Mutating a nanobody against a DUF222 domain-containing protein

A single loop isoleucine stands out in an otherwise helical, heavily charged site on the target, a DUF222 domain-containing protein from an uncultured Jatrophihabitans species. The structures and binding effects described here, however plausible, are computed rather than measured.

Target: MFDNRRMAAGSSADTDTVRALVAALNSLSPAVDDGDRIDRVRLFEELKAVAAAAQAVESRDFEVSQRAQQAIDGVPVKQQGRGIAAQIGLARRISPWAAQRYLGWATILPTELPHTFAALQAGRITEWRATLIARETIWLSRQDRETVDAELAPQLEAWSDRRVEAETRKAGYRLDPQGFLARVRGADKDRRVTMRPAPDAMARLTALLPVAQGVATY

Starting nanobody: QVQLQESGGGLVQAGGSLRLSCAVSGSVSSIDILDWYRQAPGKQRELVASLVGYRRALYADSVKGRFTITRDNAKNTVYLQMNSLKPEDTAVYYCHALRISPTYSGEDEHYWGQGTQVTVSS

Co-folded model of the target and the binder:
Amino acid sequence: MFDNRRMAAGSSADTDTVRALVAALNSLSPAVDDGDRIDRVRLFEELKAVAAAAQAVESRDFEVSQRAQQAIDGVPVKQQGRGIAAQIGLARRISPWAAQRYLGWATILPTELPHTFAALQAGRITEWRATLIARETIWLSRQDRETVDAELAPQLEAWSDRRVEAETRKAGYRLDPQGFLARVRGADKDRRVTMRPAPDAMARLTALLPVAQGVATY
Amino acid sequence: QVQLQESGGGLVQAGGSLRLSCAVSGSVSSIDILDWYRQAPGKQRELVASLVGYRRALYADSVKGRFTITRDNAKNTVYLQMNSLKPEDTAVYYCHALRISPTYSGEDEHYWGQGTQVTVSS
């Protein structure tokens, strides 16, 4: 007994809509004049931002789904999360290192940076600007990160990328000066890093040496 | 800080139903995943049900079709509706919350309730 509606469950109509949008962009008629050309340049920049917001949501949802499936499958806790960033990296065609960092940003952006995310989702800031804010707040507590997001919101579109980065760092230092200093010191003293399991178990059962000896690590 | 409080467990005859509740308080917005685990005597704790995004749930094969997980965001509460209970469903049921570390060098944060006993008599 066949049910064609159920056989289509693996590919949604909305995914096919995304495919059709990609195809439609490749079949646009030439712009009619330079006014139209510059309008298209602006609209494509907005489209890139909107797509980046959607991609972050899908990436976070993929991680949640994969972790739940790994748990159901009995994957040991220390191995859960393994391979997820790599799959996203293949889909995005970026390096494994970039994928790991991206997944961290994608995890916090929709839910913990709501003003930044809303601006990205509306096409009013670039993915890079959203990334700067995520990168410069990821080390804060969630509460402090949300505070920074709200404080920057009125200026997100007006400031340069350089100023956004600087003001984000300034707010982070104000809210958690000890954490800021530890972040700077940690980078300088990387040779003595305590080994710690990463969220995916694969990565972080490491001796980020305490070289010689000495520091107990996980 | 996140606190989880389970309720709704008890003794029930085989074929019966129970509805477990898990009330979440504290820094609720910090939580990425809420789900249900169980631990029967002499066994390892196992995932029973998890919500995947906002579209569907995942279930252990042993409970699929009998258990339903739902979430009420307004009440910050996750429910486990357990129907057609069997003696092998006897276990302590735990609500579990996970905060996924956004950095690869950080640790995931796991929060567990105290558990609620479900006993299914034959």

Each trial alters the baseline, the best design so far. Mutated residues belong to the binder, and the partners they touch belong to the target.

Trial 1. Thr103 rests against the loop isoleucine, Ile138, while Val28 and Arg56 lack steady contacts. What follows from valine 28 to threonine, arginine 56 to glutamate and threonine 103 to proline?

Prediction: The variant scores far below the baseline and cannot be placed reliably. Proline may distort CDR3, but its effect is not isolated.

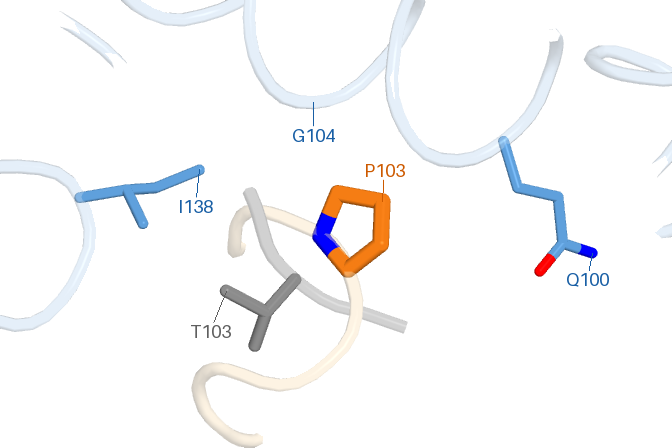
Threonine 103 to proline near target Gln100, Gly104 and Ile138, with the old side chain gray, the new orange and target residues blue. Throughout, dashed lines are the polar contacts of just the one model drawn; some don't hold up in repeat predictions, and the text doesn't count them.

Trial 2. Ser29 makes a backbone hydrogen bond with Arg142, and Ser105 has no steady partner. How do serine 29 to leucine and serine 105 to aspartate fare?

Prediction: The pair is predicted to be neutral and is not kept. The binder shifts and neither new residue holds a contact, suggesting that this bond is dispensable here.

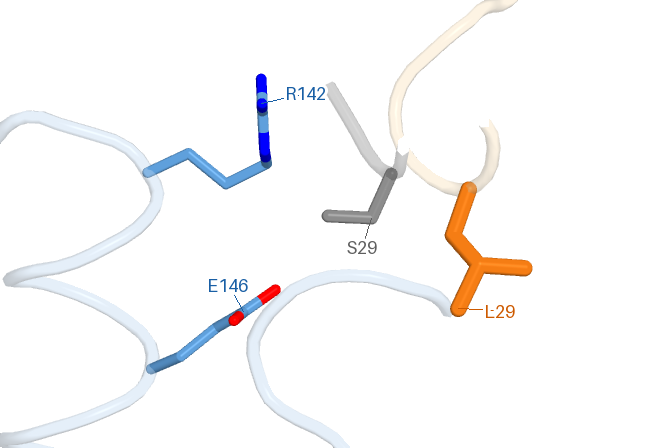
Serine 29 to leucine near target Arg142 and Glu146.

Trial 3. Asp32 and Arg99 form salt bridges with Arg60 and Glu112 respectively, and Leu58 covers Ala68 and Ile72. What about aspartate 32 to leucine, leucine 58 to arginine and arginine 99 to threonine?

Prediction: A much weaker binder is expected, with no dependable placement. Removing both bridges while bringing charge to a nonpolar patch is the likely cause.

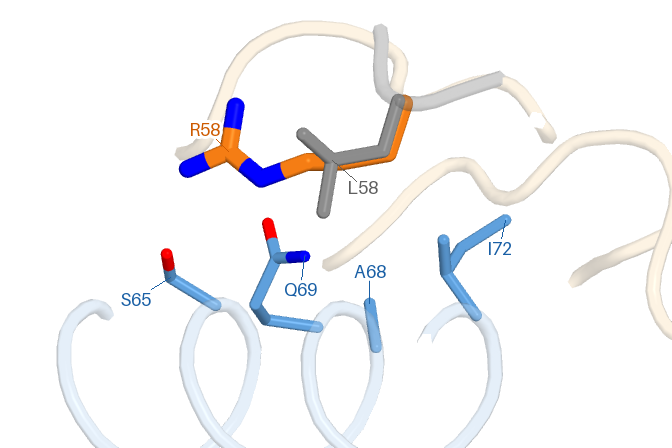
Leucine 58 to arginine, overlaid on the earlier pose, near target Ala68 and Ile72.

Trial 4. Gly53 grazes Val64, while Val28 and Arg56 have no lasting partners. What do valine 28 to threonine, glycine 53 to asparagine and arginine 56 to proline do?

Prediction: They are expected to enhance affinity, and all three enter the baseline. The binder shifts, with Thr28 brushing Met1, Asn53 brushing Arg6 and Pro56 free. Such faint contacts do not explain the gain.

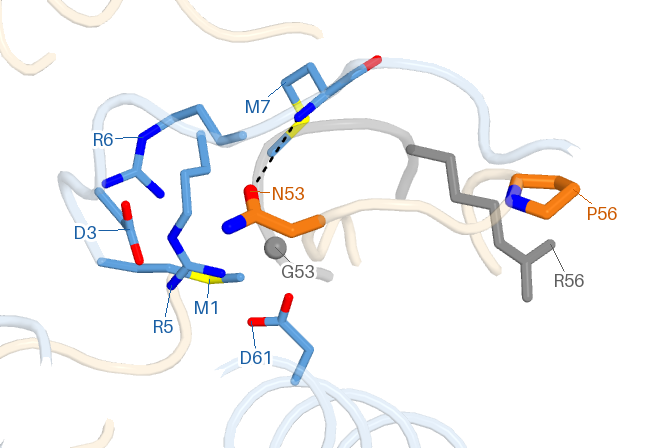
Glycine 53 to asparagine and arginine 56 to proline near target Arg6, Met7 and Asp61.

Trial 5. In CDR3, Ile100 lies against Glu63, Val64 and Arg67, and Pro102 against Ile108 and Ile138. What comes of isoleucine 100 to tryptophan and proline 102 to leucine?

Prediction: They are predicted to be strongly deleterious, leaving the binding mode uncertain. Tryptophan may crowd the helix, and losing proline may loosen the loop.

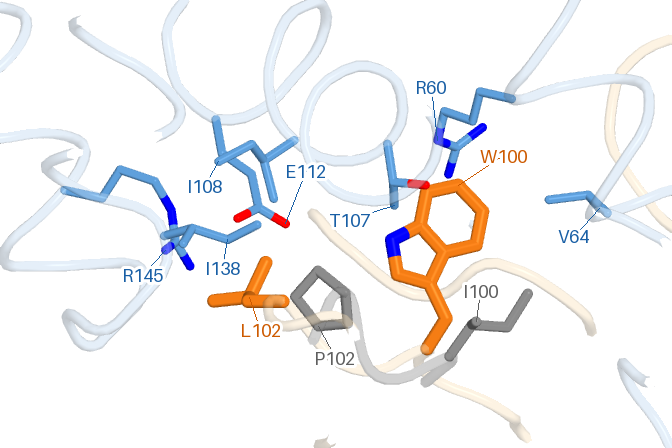
Isoleucine 100 to tryptophan and proline 102 to leucine, overlaid on the earlier pose, near target Val64, Ile108 and Ile138.

Trial 6. Asp32 pairs with Arg60, and Ile100 meets the same helix around Val64. How do aspartate 32 to tyrosine and isoleucine 100 to leucine compare?

Prediction: The variant scores far below the baseline and finds no convincing position. Tyrosine cannot make the salt bridge, and leucine's different branching may fit less well.

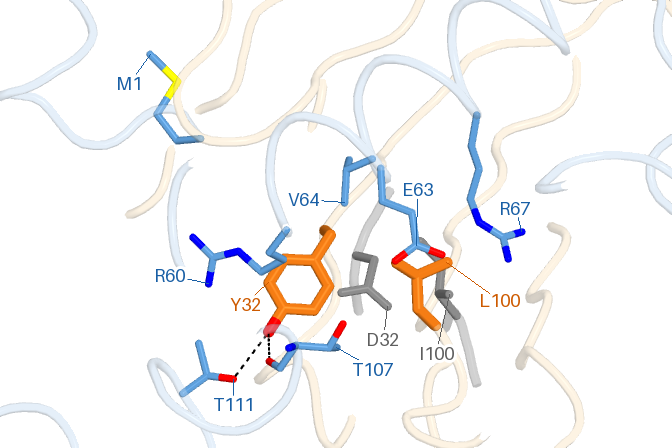
Aspartate 32 to tyrosine and isoleucine 100 to leucine near target Arg60, Val64 and Arg67.

Trial 7. Ser30 hydrogen-bonds to Arg142, and Tyr104 leans on Gln100. What happens with serine 30 to glutamine and tyrosine 104 to glutamine?

Prediction: The mutations are expected to hurt. Both contacts survive, and Gln30 also lies along Arg142, so the cause is unclear, though the broad aromatic ring may be missed.

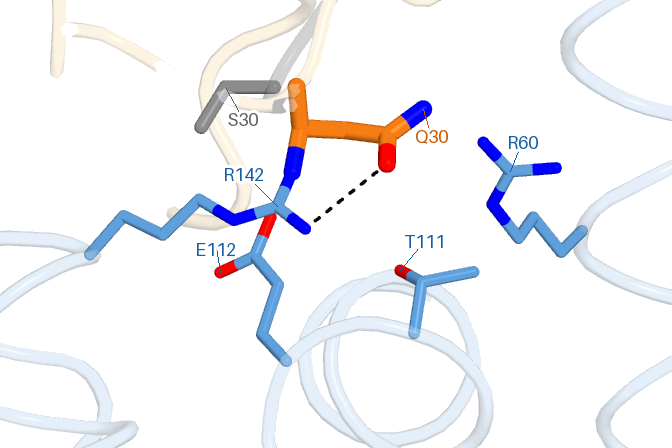
Serine 30 to glutamine near target Glu112 and Arg142.

Trial 8. Asp32 and Asp108 bridge to Arg60 and Arg67 respectively, and Arg55 hydrogen-bonds to Ser65 and Gln69. What about aspartate 32 to tyrosine, arginine 55 to glycine and aspartate 108 to asparagine?

Prediction: They are expected to reduce affinity sharply. No trustworthy complex emerges, probably because polar anchors along one helix disappear together.

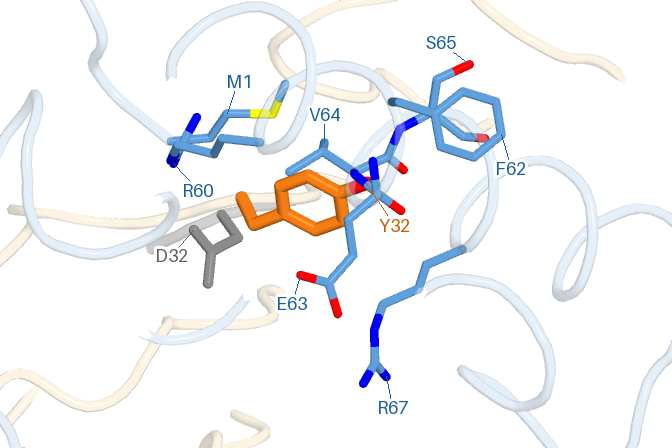
Aspartate 32 to tyrosine, overlaid on the earlier pose, near target Arg60 and Val64.

Trial 9. Thr28 skims Met1, and Tyr59 skims Ile72. What is the effect of threonine 28 to phenylalanine and tyrosine 59 to isoleucine?

Prediction: A weaker binder is expected. The pose moves, Phe28 has no steady partner and Ile59 still skims Ile72. These marginal contacts offer little explanation.

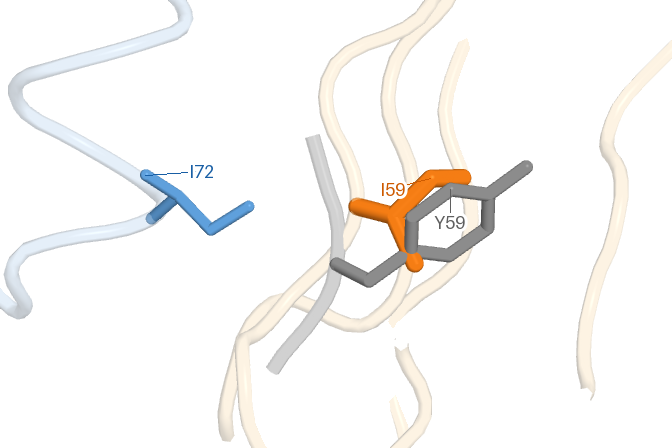
Tyrosine 59 to isoleucine near target Ile72.

Trial 10. Ser30 hydrogen-bonds to Arg142, while Pro56 holds no contact. How do serine 30 to glycine and proline 56 to glutamate fare?

Prediction: The variant scores above the baseline and replaces it. Gly30 gives up the bond, and Glu56 only brushes Ser65. In the shifted pose, however, binder Asp32 gains contact with Val64, and binder Asn53 settles against Asp61 and hydrogen-bonds to its backbone. Both mutations add backbone freedom, which may allow this fit.

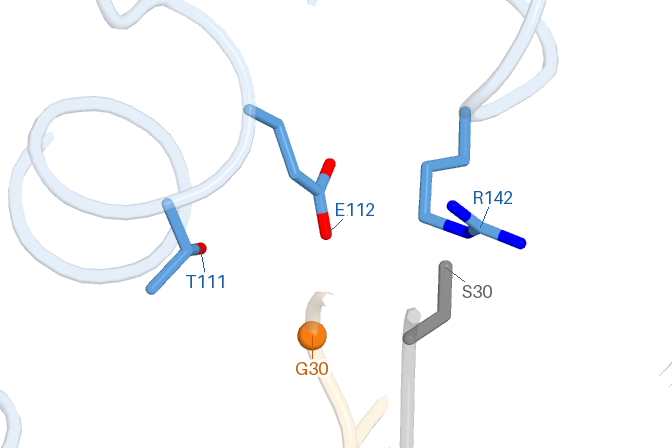
Serine 30 to glycine near target Thr111, Glu112 and Arg142.

Trial 11. Thr103 touches Ile138, and Ser105 is unengaged. What do threonine 103 to proline and serine 105 to leucine do?

Prediction: They are predicted to be deleterious. Pro103 meets target Leu103, and Leu105 takes over Ile138. Binder Tyr104 gains Arg101, and binder Glu109 bridges to Arg142. Loop strain from proline may outweigh these additions.

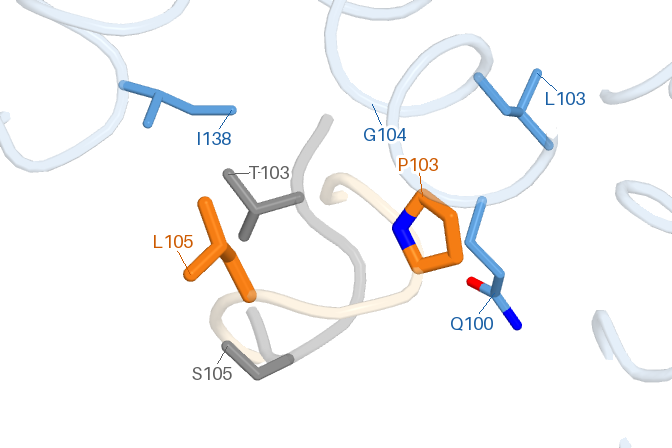
Threonine 103 to proline and serine 105 to leucine near target Leu103 and Ile138, with the old binder overlaid on the new pose.

Trial 12. Asp32 pairs with Arg60, Arg99 pairs with Glu112, and Ile100 covers Glu63, Val64 and Arg67. What follows from aspartate 32 to glutamine, arginine 99 to asparagine and isoleucine 100 to tyrosine?

Prediction: They are expected to hurt greatly. The binder shifts, Gln32 rests on Arg60 and Val64, Asn99 hydrogen-bonds to Arg142, and Tyr100 keeps the old partners while hydrogen-bonding to Arg67. Neutral contacts seem poor substitutes for the salt bridges.

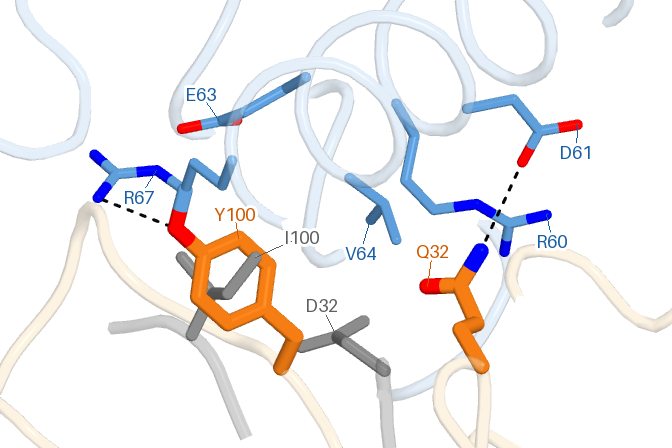
Isoleucine 100 to tyrosine and aspartate 32 to glutamine near target Arg60, Val64 and Arg67.

Trial 13. Asn53 bonds to the backbone of Asp61, Tyr54 grazes Met7, and Arg99 bridges to Glu112 beside target Arg142 and Arg145. What about asparagine 53 to aspartate, tyrosine 54 to methionine and arginine 99 to glutamate?

Prediction: The result scores far below the baseline. In an altered pose, Asp53 bridges to Arg60 but sits near the like-charged Asp61, while Met54 and Glu99 lack steady contacts. Despite the nearby arginines, position 99 probably does better by complementing Glu112.

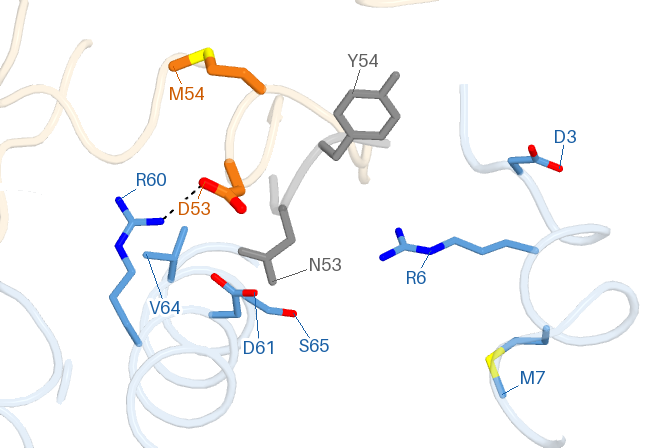
Asparagine 53 to aspartate and tyrosine 54 to methionine near target Met7, Arg60 and Asp61.

Trial 14. Leu34 has no regular partner, and Thr103 sits on Ile138. What comes of leucine 34 to methionine and threonine 103 to proline?

Prediction: Reduced affinity is expected. Met34 stays unengaged, and Pro103 moves to target Gly104. Binder Ile100 loses Glu63, although binder Val52 and Tyr104 gain contacts. Every variant with Pro103 scores below its baseline, which implicates the proline without isolating it.

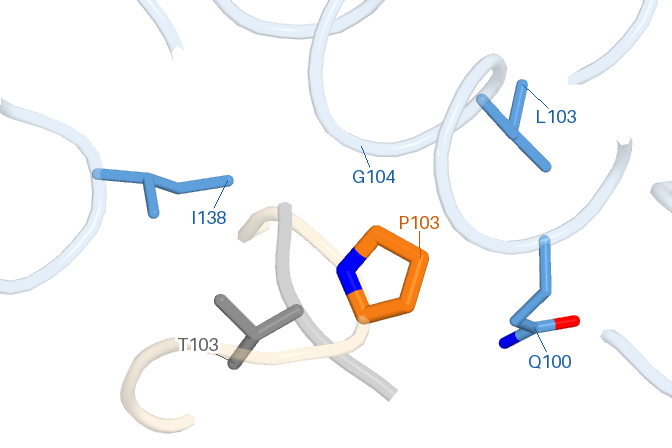
Threonine 103 to proline near target Leu103, Gly104 and Ile138.

Trial 15. Ile33 spans Val64 and Ala68, and Glu56 brushes Ser65. How do isoleucine 33 to valine and glutamate 56 to serine compare?

Prediction: The variant is expected to be a weaker binder. Val33 reaches only Val64, and Ser56 disengages. As the pose moves, binder Asp32 and Asn53 lose Val64, and the bond to target Asp61 breaks. The longer side chains may help seat the binder.

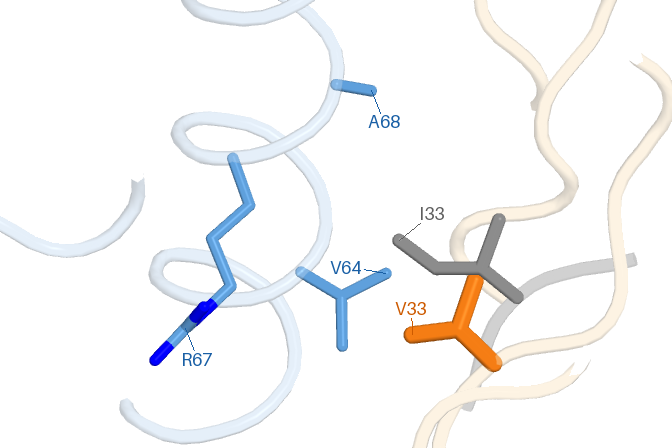
Isoleucine 33 to valine near target Val64, Arg67 and Ala68.

Trial 16. Ser29 hydrogen-bonds to Arg142, and Asn53 to the backbone of Asp61. What happens with serine 29 to tryptophan and asparagine 53 to valine?

Prediction: The pair is predicted to be highly deleterious, and the binder's position becomes uncertain. Valine's side chain cannot hydrogen-bond, and tryptophan may be too bulky.

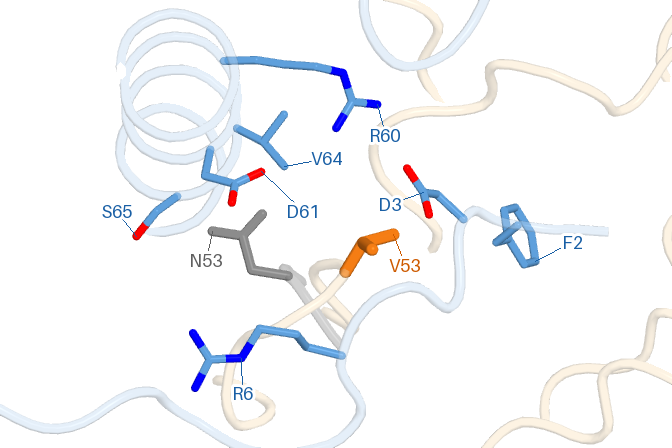
Asparagine 53 to valine near target Asp61 and Val64.

Trial 17. Asp32 bridges to Arg60 and touches Val64, while Tyr59 just reaches Ile72. What do aspartate 32 to glutamate and tyrosine 59 to threonine do?

Prediction: They are expected to reduce affinity. Those contacts persist, and binder Pro102 gains Thr107, so the loss has no obvious source. Glutamate's extra length or the missing tyrosine ring could be responsible.

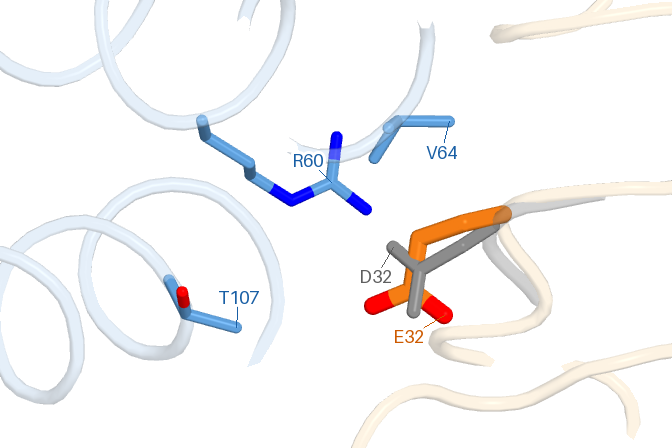
Aspartate 32 to glutamate near target Arg60, Val64 and Thr107.

Trial 18. Ser50 grazes Ala68, Ile100 covers Glu63, Val64 and Arg67, and Pro102 nestles among Gly104, Ile108 and Ile138. What about serine 50 to valine, isoleucine 100 to arginine and proline 102 to asparagine?

Prediction: The variant scores far below the baseline. In a shifted pose, Val50 rests on Ala68, and Arg100 bridges to Glu63 and bonds with Thr107 and Arg142, but approaches the positive Arg67. Asn102 bonds to the backbone of Ile138 but leaves Gly104 and Ile108. Repulsion and lost nonpolar packing probably outweigh the new bonds.

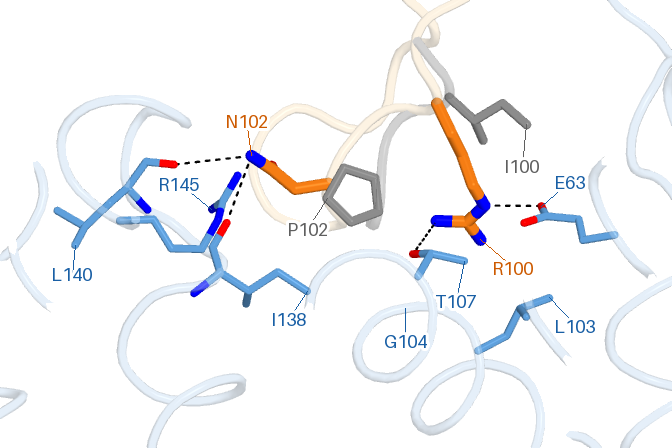
Isoleucine 100 to arginine and proline 102 to asparagine near target Glu63, Thr107 and Ile138.

The best design comes from trial 10 and carries valine 28 to threonine, serine 30 to glycine, glycine 53 to asparagine and arginine 56 to glutamate. It scores far above the start, with moderate confidence in its predicted interface.

Final nanobody: QVQLQESGGGLVQAGGSLRLSCAVSGSTSGIDILDWYRQAPGKQRELVASLVNYREALYADSVKGRFTITRDNAKNTVYLQMNSLKPEDTAVYYCHALRISPTYSGEDEHYWGQGTQVTVSS

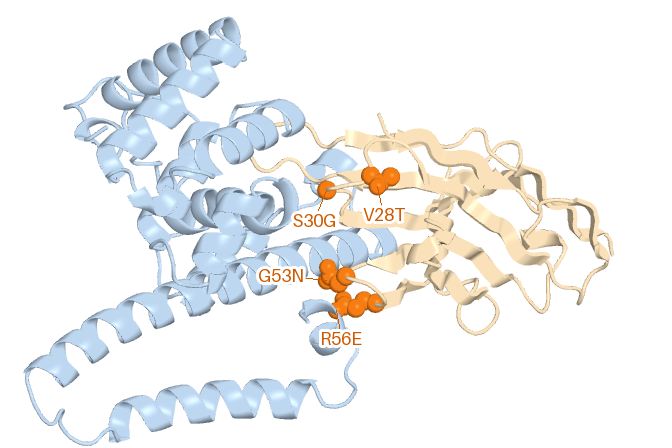
The final complex, with the target pale blue, the binder pale orange and side chains that differ from the start as orange spheres.

The predictions favor charge pairs around a nonpolar center. Binder Asp32, Asp108 and Arg99 complement target Arg60, Arg67 and Glu112, while binder Ile33, Leu47, Val52, Leu58 and Ile100 lay aliphatic side chains along the target helix around Val64, Ala68 and Ile72. They also favor compact Pro102 and Thr103 against target Ile138, aromatic Tyr104 against target Gln100, and a neutral amide at binder position 53 for the backbone of target Asp61.

The changes to avoid are removing the salt bridges, adding bulk or charge at binder position 100, shortening Ile33 and placing proline at 103. Because every trial combines mutations, each of these preferences remains an inference.